# Nanobody swaps against a Waltera GGDEF domain protein

The site on this GGDEF domain-containing protein from Waltera sp. posed a mixed chemical problem. A loop rich in proline, valine and isoleucine ran between helices bearing amide, aromatic and charged side chains. A binder had to cover greasy surface while finding partners for the polar groups it buried. All structures here were modeled, and every effect on binding is a prediction, not a measurement.

Target sequence: MKNEKDFEGYVIVTFDLNNLKQCNDQYGHRAGDEYIINAAHIIEDNFERYGKCYRIGGDEFCCIIPKGRYFKIERVMHKIDQDVEILNHKNIIPVPVGIAYGYAVFTADDTDPEKVRERADEDMYRNKKAMKQS

Starting nanobody (VHH): EVQLAESGGGLVEPGGSLRLSCAASGRTISNVYMGWGRQAPGKQRELVATILPNGGTYYVDSVKGRFTISRDNAKNTVYLQMNSLKPEDTAVYYCNAQWTAGYGTVYESWGQGTQVTVSS

Co-folded model of the target and the binder:
């Protein structure tokens, strides 16, 4: 009998808010707070039907999606990009909002959720790097 | 991907005015955050004015009321009207462009800079 929870098939998605430091440094913390609030709404609106989302740092969020949800990460990522484009045209945030993301899937061998989150962060870093070079 | 060419800098007496221009090429600027930054000797470069795609503007306090940023999307050009210039406005002024792509990527480009010197 297993003592540990079976998270195989769960998905963790991690997010970074690009340009938030620039926003804070140049336009003050009220502008930075508006950035965070609007970005959080975009993340939550796109993921709330699939799982739970959390702010885990000043510019970091994550969402945990249980196994068995009809969830297509590429479709949700596309929708996030569209929502960010709409936000960037609303004259609310004085810097372009960018929501970077990466994900990882729990496997049968995963016993430490923090290591899975680290894999999602690595995926996000690879995505950022690939876009910079294109 | 976007090239920015500044012009209009020069030497001006305190209280004077200058108009900087930034011609962009390689990308239309209608959906781009455009701005002007400056770098005084021994200091970090700082953005002082930004114009958003929909025409909203932002200024740092030290230039508010004296500087006006504007854009002409048909000419793919951004301007900075600088009035009531002070010696502390002396710096190299740089045009800035920022735009977004997938996966939250934010691209940024800076021009070569144009010198503004305010001195009697």
């Amino acid at each position: 009998m297993k003592n540990e929870k079976d998270f195989e098939g769960y998905v963790i998605v991690t997010f970074d808010l690009n340009n938030l430091k620039q926003c804070n440094d140049q336009y003050g913390h009220r502008a930075g707070d508006e950035y965070i609030i609007n970005a959080a709404h975009i993340i939550e609106d796109n993921f709330e039907r699939y799982g739970k989302c959390y702010r885990i740092g000043g510019d970091e969020f994550c969402c945990i999606i249980p196994k068995g949800r009809y969830f297509k990460i590429e479709r949700v990522m596309h929708k996030i990009d569209q929502d960010v484009e709409i936000l960037n045209h609303k004259n609310i945030i004085p810097v372009p909002v960018g929501i970077a993301y990466g994900y990882a899937v729990f496997t049968a061998d995963d016993t430490d959720p923090e290591k899975v989150r680290e894999r999602a962060d690595e995926d996000m870093y690879r995505n950022k790097k690939a876009m910079k070079q294109s | 991907e976007v090239q920015l060419a500044e012009s209009g800098g020069g030497l001006v007496e305190p209280g004077g005015s200058l108009r900087l221009s930034c011609a962009a090429s390689g990308r239309t600027i209608s959906n781009v955050y455009m701005g002007w930054g400056r770098q005084a000797p021994g200091k970090q470069r700082e953005l002082v004015a930004t114009i958003l795609p929909n025409g909203g503007t932002y200024y740092v306090d030290s230039v508010k009321g004296r500087f006006t940023i504007s854009r002409d999307n048909a000419k793919n050009t951004v301007y900075l009207q600088m009035n009531s210039l002070k010696p502390e406005d002396t710096a190299v002024y740089y045009c800035n462009a920022q735009w977004t792509a997938g996966y939250g990527t934010v691209y940024e480009s800076w021009g070569q800079g144009t010198q503004v010197t305010v001195s009697s």

Residues are numbered sequentially along each chain, not by an antibody scheme. Each variant was built on the baseline, the best design up to that point, and compared with it.

## Y103S and G104R

Swapping Y103S and G104R into CDR3 gave much lower predicted affinity. Binder Y103 had rested against target Y101, N127 and M131, while the backbone of G104 had hydrogen-bonded to target N18 and I99. The variant could not be placed reliably, so its contacts are unknown. Losing the ring or crowding a close backbone approach with arginine could each have been responsible.

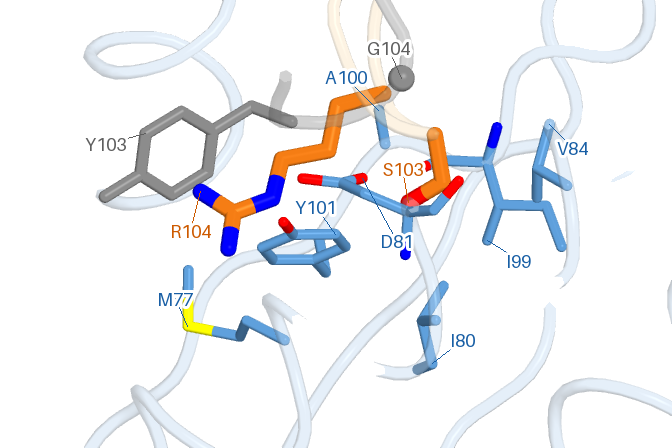
Y103S and G104R laid onto the earlier design's pose near target D81, I99 and Y101, with old side chains gray, new ones orange and target residues blue. These views use one predicted model apiece and draw its polar contacts as dashes; the discussion ignores those that don't recur across predictions.

## N54H

With N54H in CDR2, predicted affinity was lower. The asparagine had hydrogen-bonded to the backbone of target H89 and touched N91. Histidine only leaned against H89, suggesting that its ring could not reproduce the amide's polar fit.

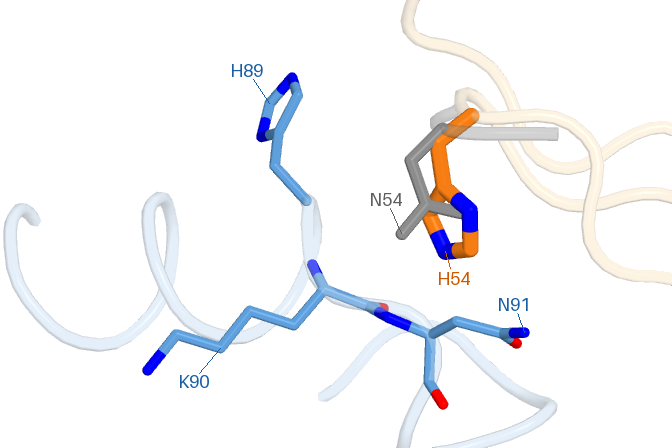
N54H beside target H89, K90 and N91.

## N54G

Predicted affinity was higher with N54G. Glycine gave up the asparagine's contacts, but its backbone formed a hydrogen bond to target N91. Elsewhere, binder Y33 gained a hydrogen bond to target N88, and binder Y107 lost its packing against M131. Having no side chain may have let the CDR2 turn settle against the target loop. This variant became the baseline.

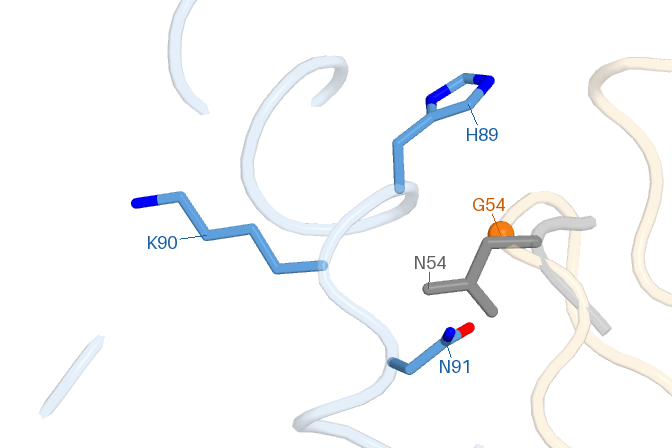
N54G beside target H89, K90 and N91.

## Y103T and T105S

The CDR3 pair Y103T and T105S left predicted affinity much lower. Threonine 103 kept target Y101, reached M77 and hydrogen-bonded to D81, but lost the tyrosine's contacts with N127 and M131. Serine 105 held M131 but not K132, and binder V106 lost touch with target N19. The new hydrogen bond apparently could not repay the lost coverage, though the cost could not be divided between the swaps.

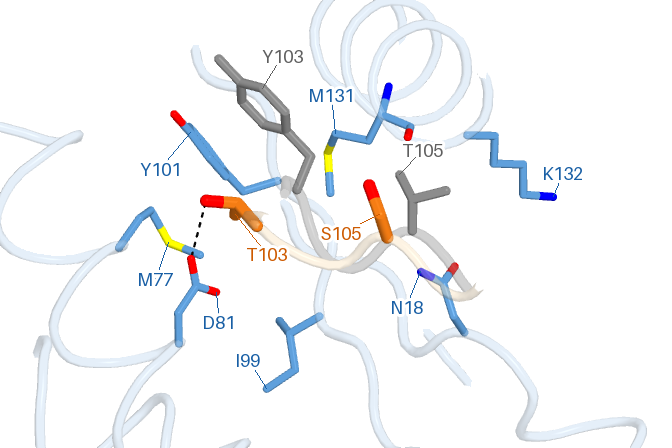
Y103T and T105S among target M77, D81, Y101, M131 and K132.

## Y107L

Y107L, in CDR3, left predicted affinity essentially unchanged. Leucine lay against target K132 as tyrosine had, but lacked its hydrogen bond to the M131 backbone. Binder T100 meanwhile gained one to the backbone of target V97. Either the changes offset each other or the tyrosine's bond mattered little. The baseline kept Y107.

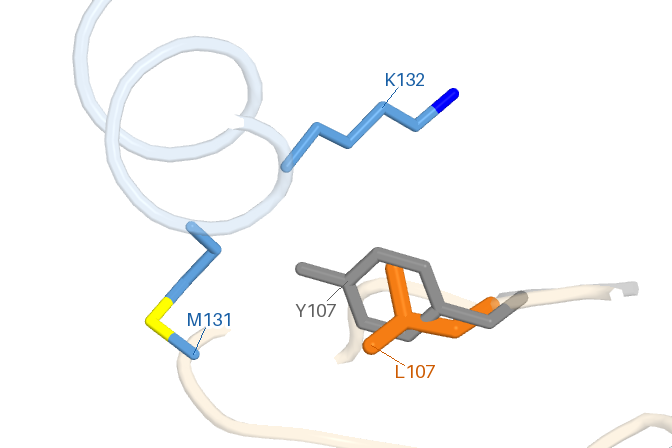
Y107L next to target M131 and K132.

## Y33I and T100Y

Predicted affinity was much lower when Y33I in CDR1 was combined with T100Y in CDR3. Binder Y33 had covered target N88, P94, V95 and P96, hydrogen-bonding to N88 and the backbones of I93 and V95. T100 had only grazed target N88 and P96 through G98. No dependable binding pose emerged. Isoleucine lacks both ring and hydroxyl, and a tyrosine at 100 may also have been too bulky.

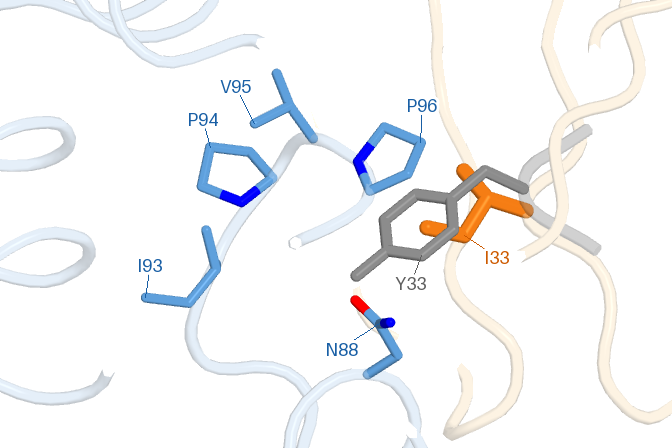
Y33I with target N88 and the stretch from I93 to P96.

## Y33F and Q98V

Y33F together with Q98V in CDR3 also had much lower predicted affinity, and its position on the target was uncertain. Phenylalanine retained the ring but not the hydroxyl suited to bonding with the target loop. Valine shortened a side chain that had reached target P96. The result was consistent with a need for the hydroxyl, without isolating it.

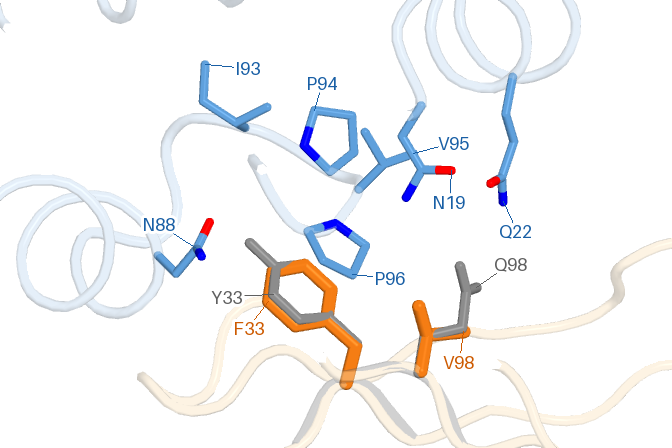
Y33F and Q98V laid onto the earlier design's pose near target N19, Q22, N88 and I93 through P96.

## Y33W and T105Q

Y33W with T105Q yielded lower predicted affinity. Tryptophan still covered target N88, V95 and P96, but lost P94 and the tyrosine's hydrogen bonds. Glutamine 105 stayed against target M131, left K132 and bonded to the K128 backbone. A large ring seemed only a partial substitute for tyrosine, although the glutamine may have contributed to the result.

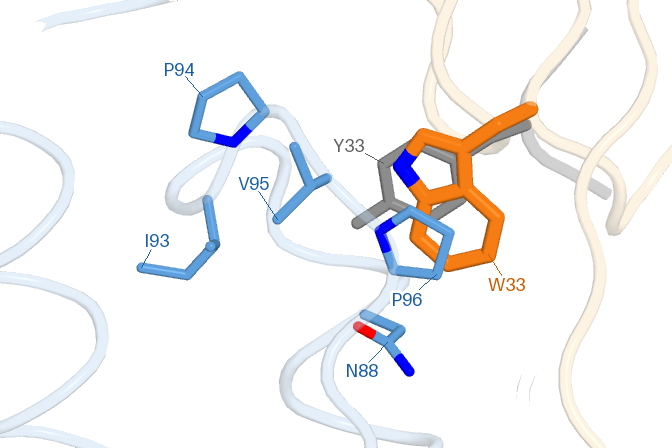
Y33W against target N88 and I93 through P96.

## Y33N and G54N

Combining Y33N with G54N made predicted affinity much lower, and modeling gave no trustworthy complex. G54N undid the swap that had brought a backbone bond to target N91. That left the starting design with only Y33N changed, so the loss of a defined pose pointed to position 33. Asparagine can hydrogen-bond, but probably lacked the reach and flat surface to span target P94 through P96.

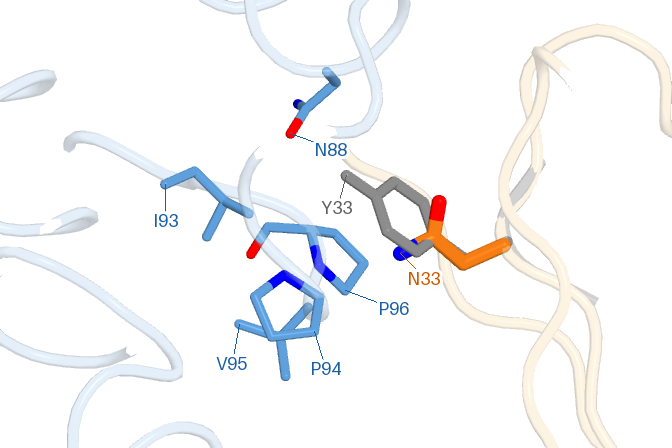
Y33N facing target N88 and I93 through P96.

## L52A and V106I

L52A in CDR2 and V106I in CDR3 together brought higher predicted affinity. Leucine had contacted target N91 and P94, whereas alanine merely brushed N91. Isoleucine kept valine's contacts with target N19 and P96 and added N18 and G98, while a backbone bond to K132 disappeared. Binder Y33 also gained a bond to the N88 backbone, and binder Y58 reached target I93. More room at 52 and fuller packing at 106 were both plausible causes. Both swaps entered the baseline.

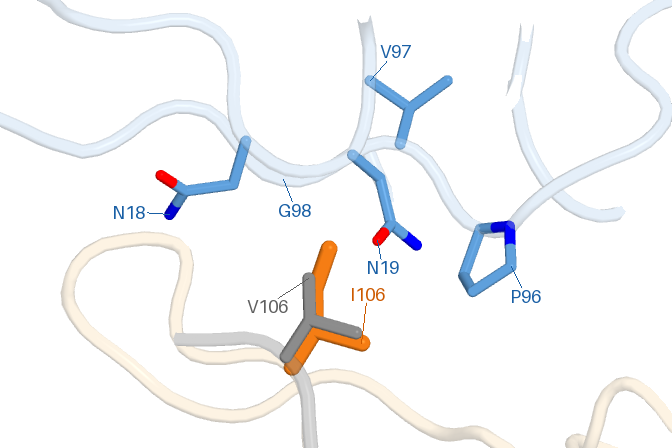
V106I among target N18, N19, P96, V97 and G98.

## S30Y and P53H

For S30Y in CDR1 plus P53H in CDR2, predicted affinity was much lower. Serine 30 had made no lasting contact, and tyrosine only skimmed target H89. Histidine 53 touched H89 as proline had. However, binder N31 lost its hydrogen bond and packing with H89, and binder G55 lost its backbone bond to N91. A new bond from binder T50 to the target P94 backbone evidently did not compensate. Added bulk, or the loss of proline's rigidity, may have displaced these neighbors.

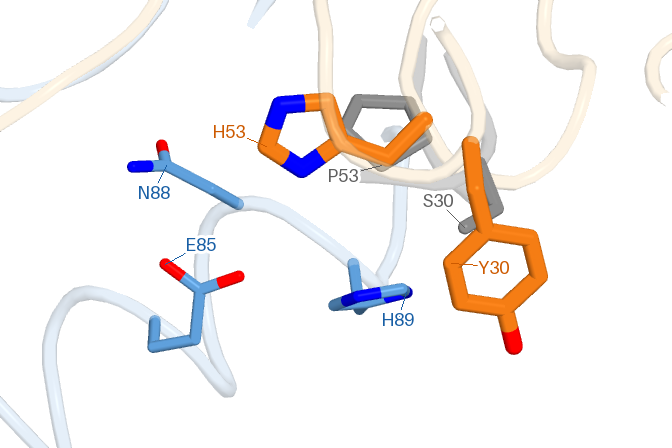
S30Y and P53H near target E85, N88 and H89.

## I106E

The single swap I106E gave much lower predicted affinity. Glutamate formed a salt bridge with target K132 and hydrogen-bonded to N18, but abandoned isoleucine's contacts with N19, P96 and G98. Binder Y103 picked up target M77, while binder N31, Y33 and Q98 lost interactions with H89, the N88 backbone and N19, respectively. Stripping water from a carboxylate and giving up nonpolar packing probably cost more than the salt bridge returned.

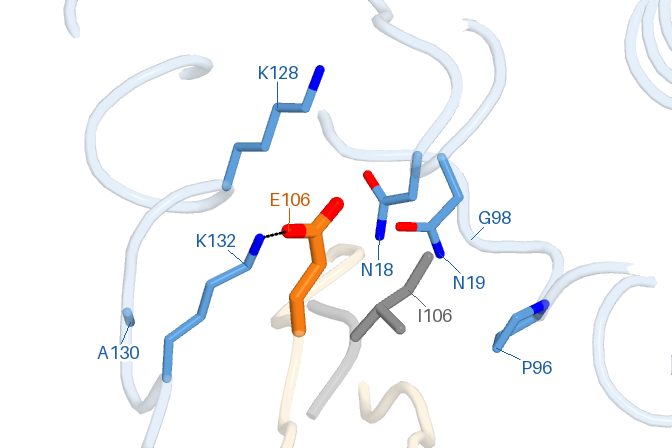
I106E with target N18, N19, P96, G98 and K132.

## Y58F and G102S

Predicted affinity was higher for Y58F in CDR2 paired with G102S in CDR3. Tyrosine 58 had contacted target Y27, I93 and P94 and bonded to the N91 and I92 backbones. Phenylalanine lost those bonds but nestled against all of these residues. Serine 102 rested on target M131, where glycine had only skirted D81 and M131. Closer packing at either position could explain the gain, and the baseline took both swaps.

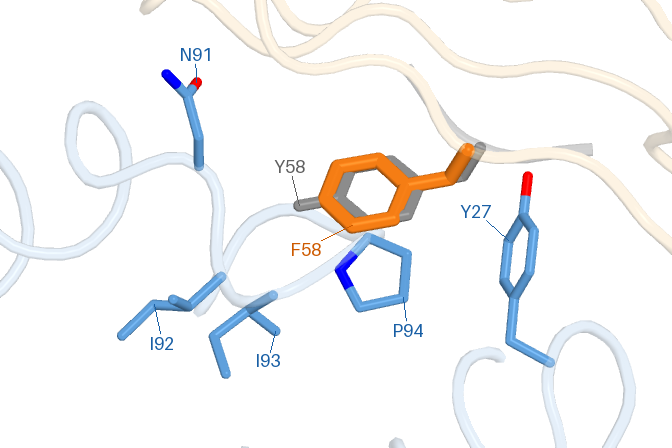
Y58F against target Y27 and N91 through P94.

## T100V and I106V

The CDR3 swaps T100V and I106V resulted in lower predicted affinity. In this baseline, binder T100 had hydrogen-bonded to target N88 and the V97 backbone. Valine, similar in shape but without a hydroxyl, made only glancing contact there. At 106, valine touched target N19 and P96 just as isoleucine had. The contacts therefore pointed toward the lost hydroxyl, though a cost from the smaller residue at 106 could not be excluded.

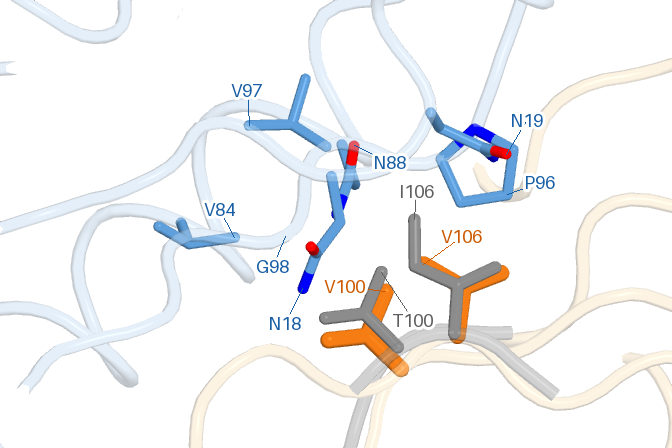
T100V and I106V near target N18, N19, N88 and P96 through G98.

## F58L

F58L alone led to lower predicted affinity. Leucine kept target Y27 and P94 but no longer reached N91, I92 or I93. Binder N31 gained a hydrogen bond to target E85, and binder Q98 lost one to N19. The patch appeared to need the breadth of a ring as well as nonpolar character.

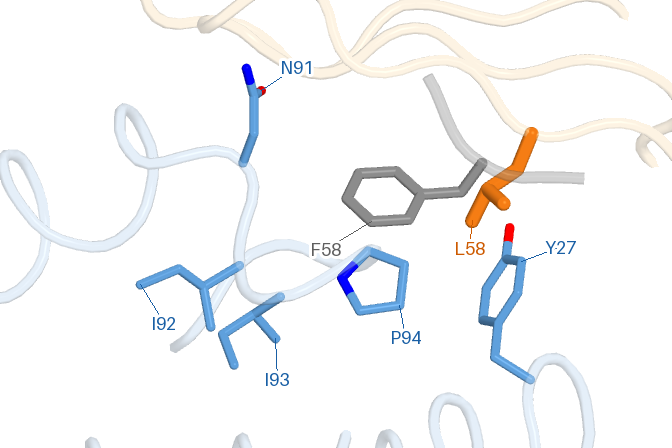
F58L beside target Y27 and N91 through P94.

## The resulting design

The best design carried L52A, N54G, Y58F, G102S and V106I. Its predicted affinity was much higher than that of the starting nanobody, and its interface was modeled with confidence.

Final sequence: EVQLAESGGGLVEPGGSLRLSCAASGRTISNVYMGWGRQAPGKQRELVATIAPGGGTFYVDSVKGRFTISRDNAKNTVYLQMNSLKPEDTAVYYCNAQWTASYGTIYESWGQGTQVTVSS

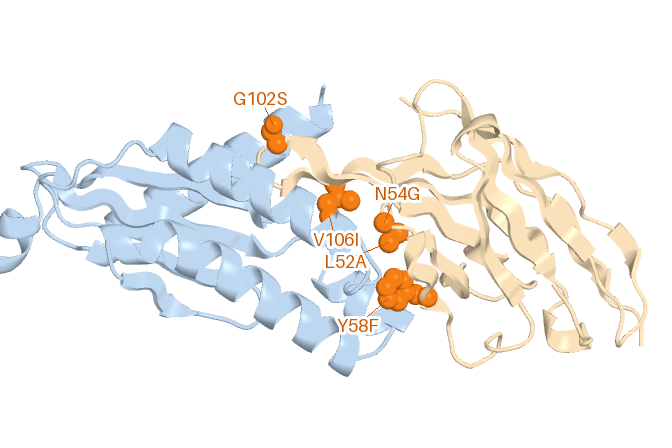
The final complex, with the target pale blue, the binder pale orange and side chains that differ from the start as orange spheres.

## What this target wants from a binder

The predictions favored gripping the target's N88 to I99 stretch with both packing and hydrogen bonds. Tyrosine at binder position 33 supplied both, and every variant replacing it had lower predicted affinity, although each carried a second swap. Position 58 favored an aromatic ring over target Y27 and N91 through P94, with no apparent need for a hydroxyl. A compact CDR2, with A52, P53 and especially G54, accompanied backbone bonds to target N91, while binder N31 held H89.

In CDR3, the favored arrangement had a small hydroxyl side chain at 100, serine at 102, tyrosine at 103 across target Y101, N127 and M131, and glycine at 104 against N18 and I99. Position 106 suited a branched nonpolar residue over target P96, while 107 tolerated leucine. The predictions argued against added bulk around target H89, a negative charge at 106, and trading broad packing for an isolated hydrogen bond or salt bridge.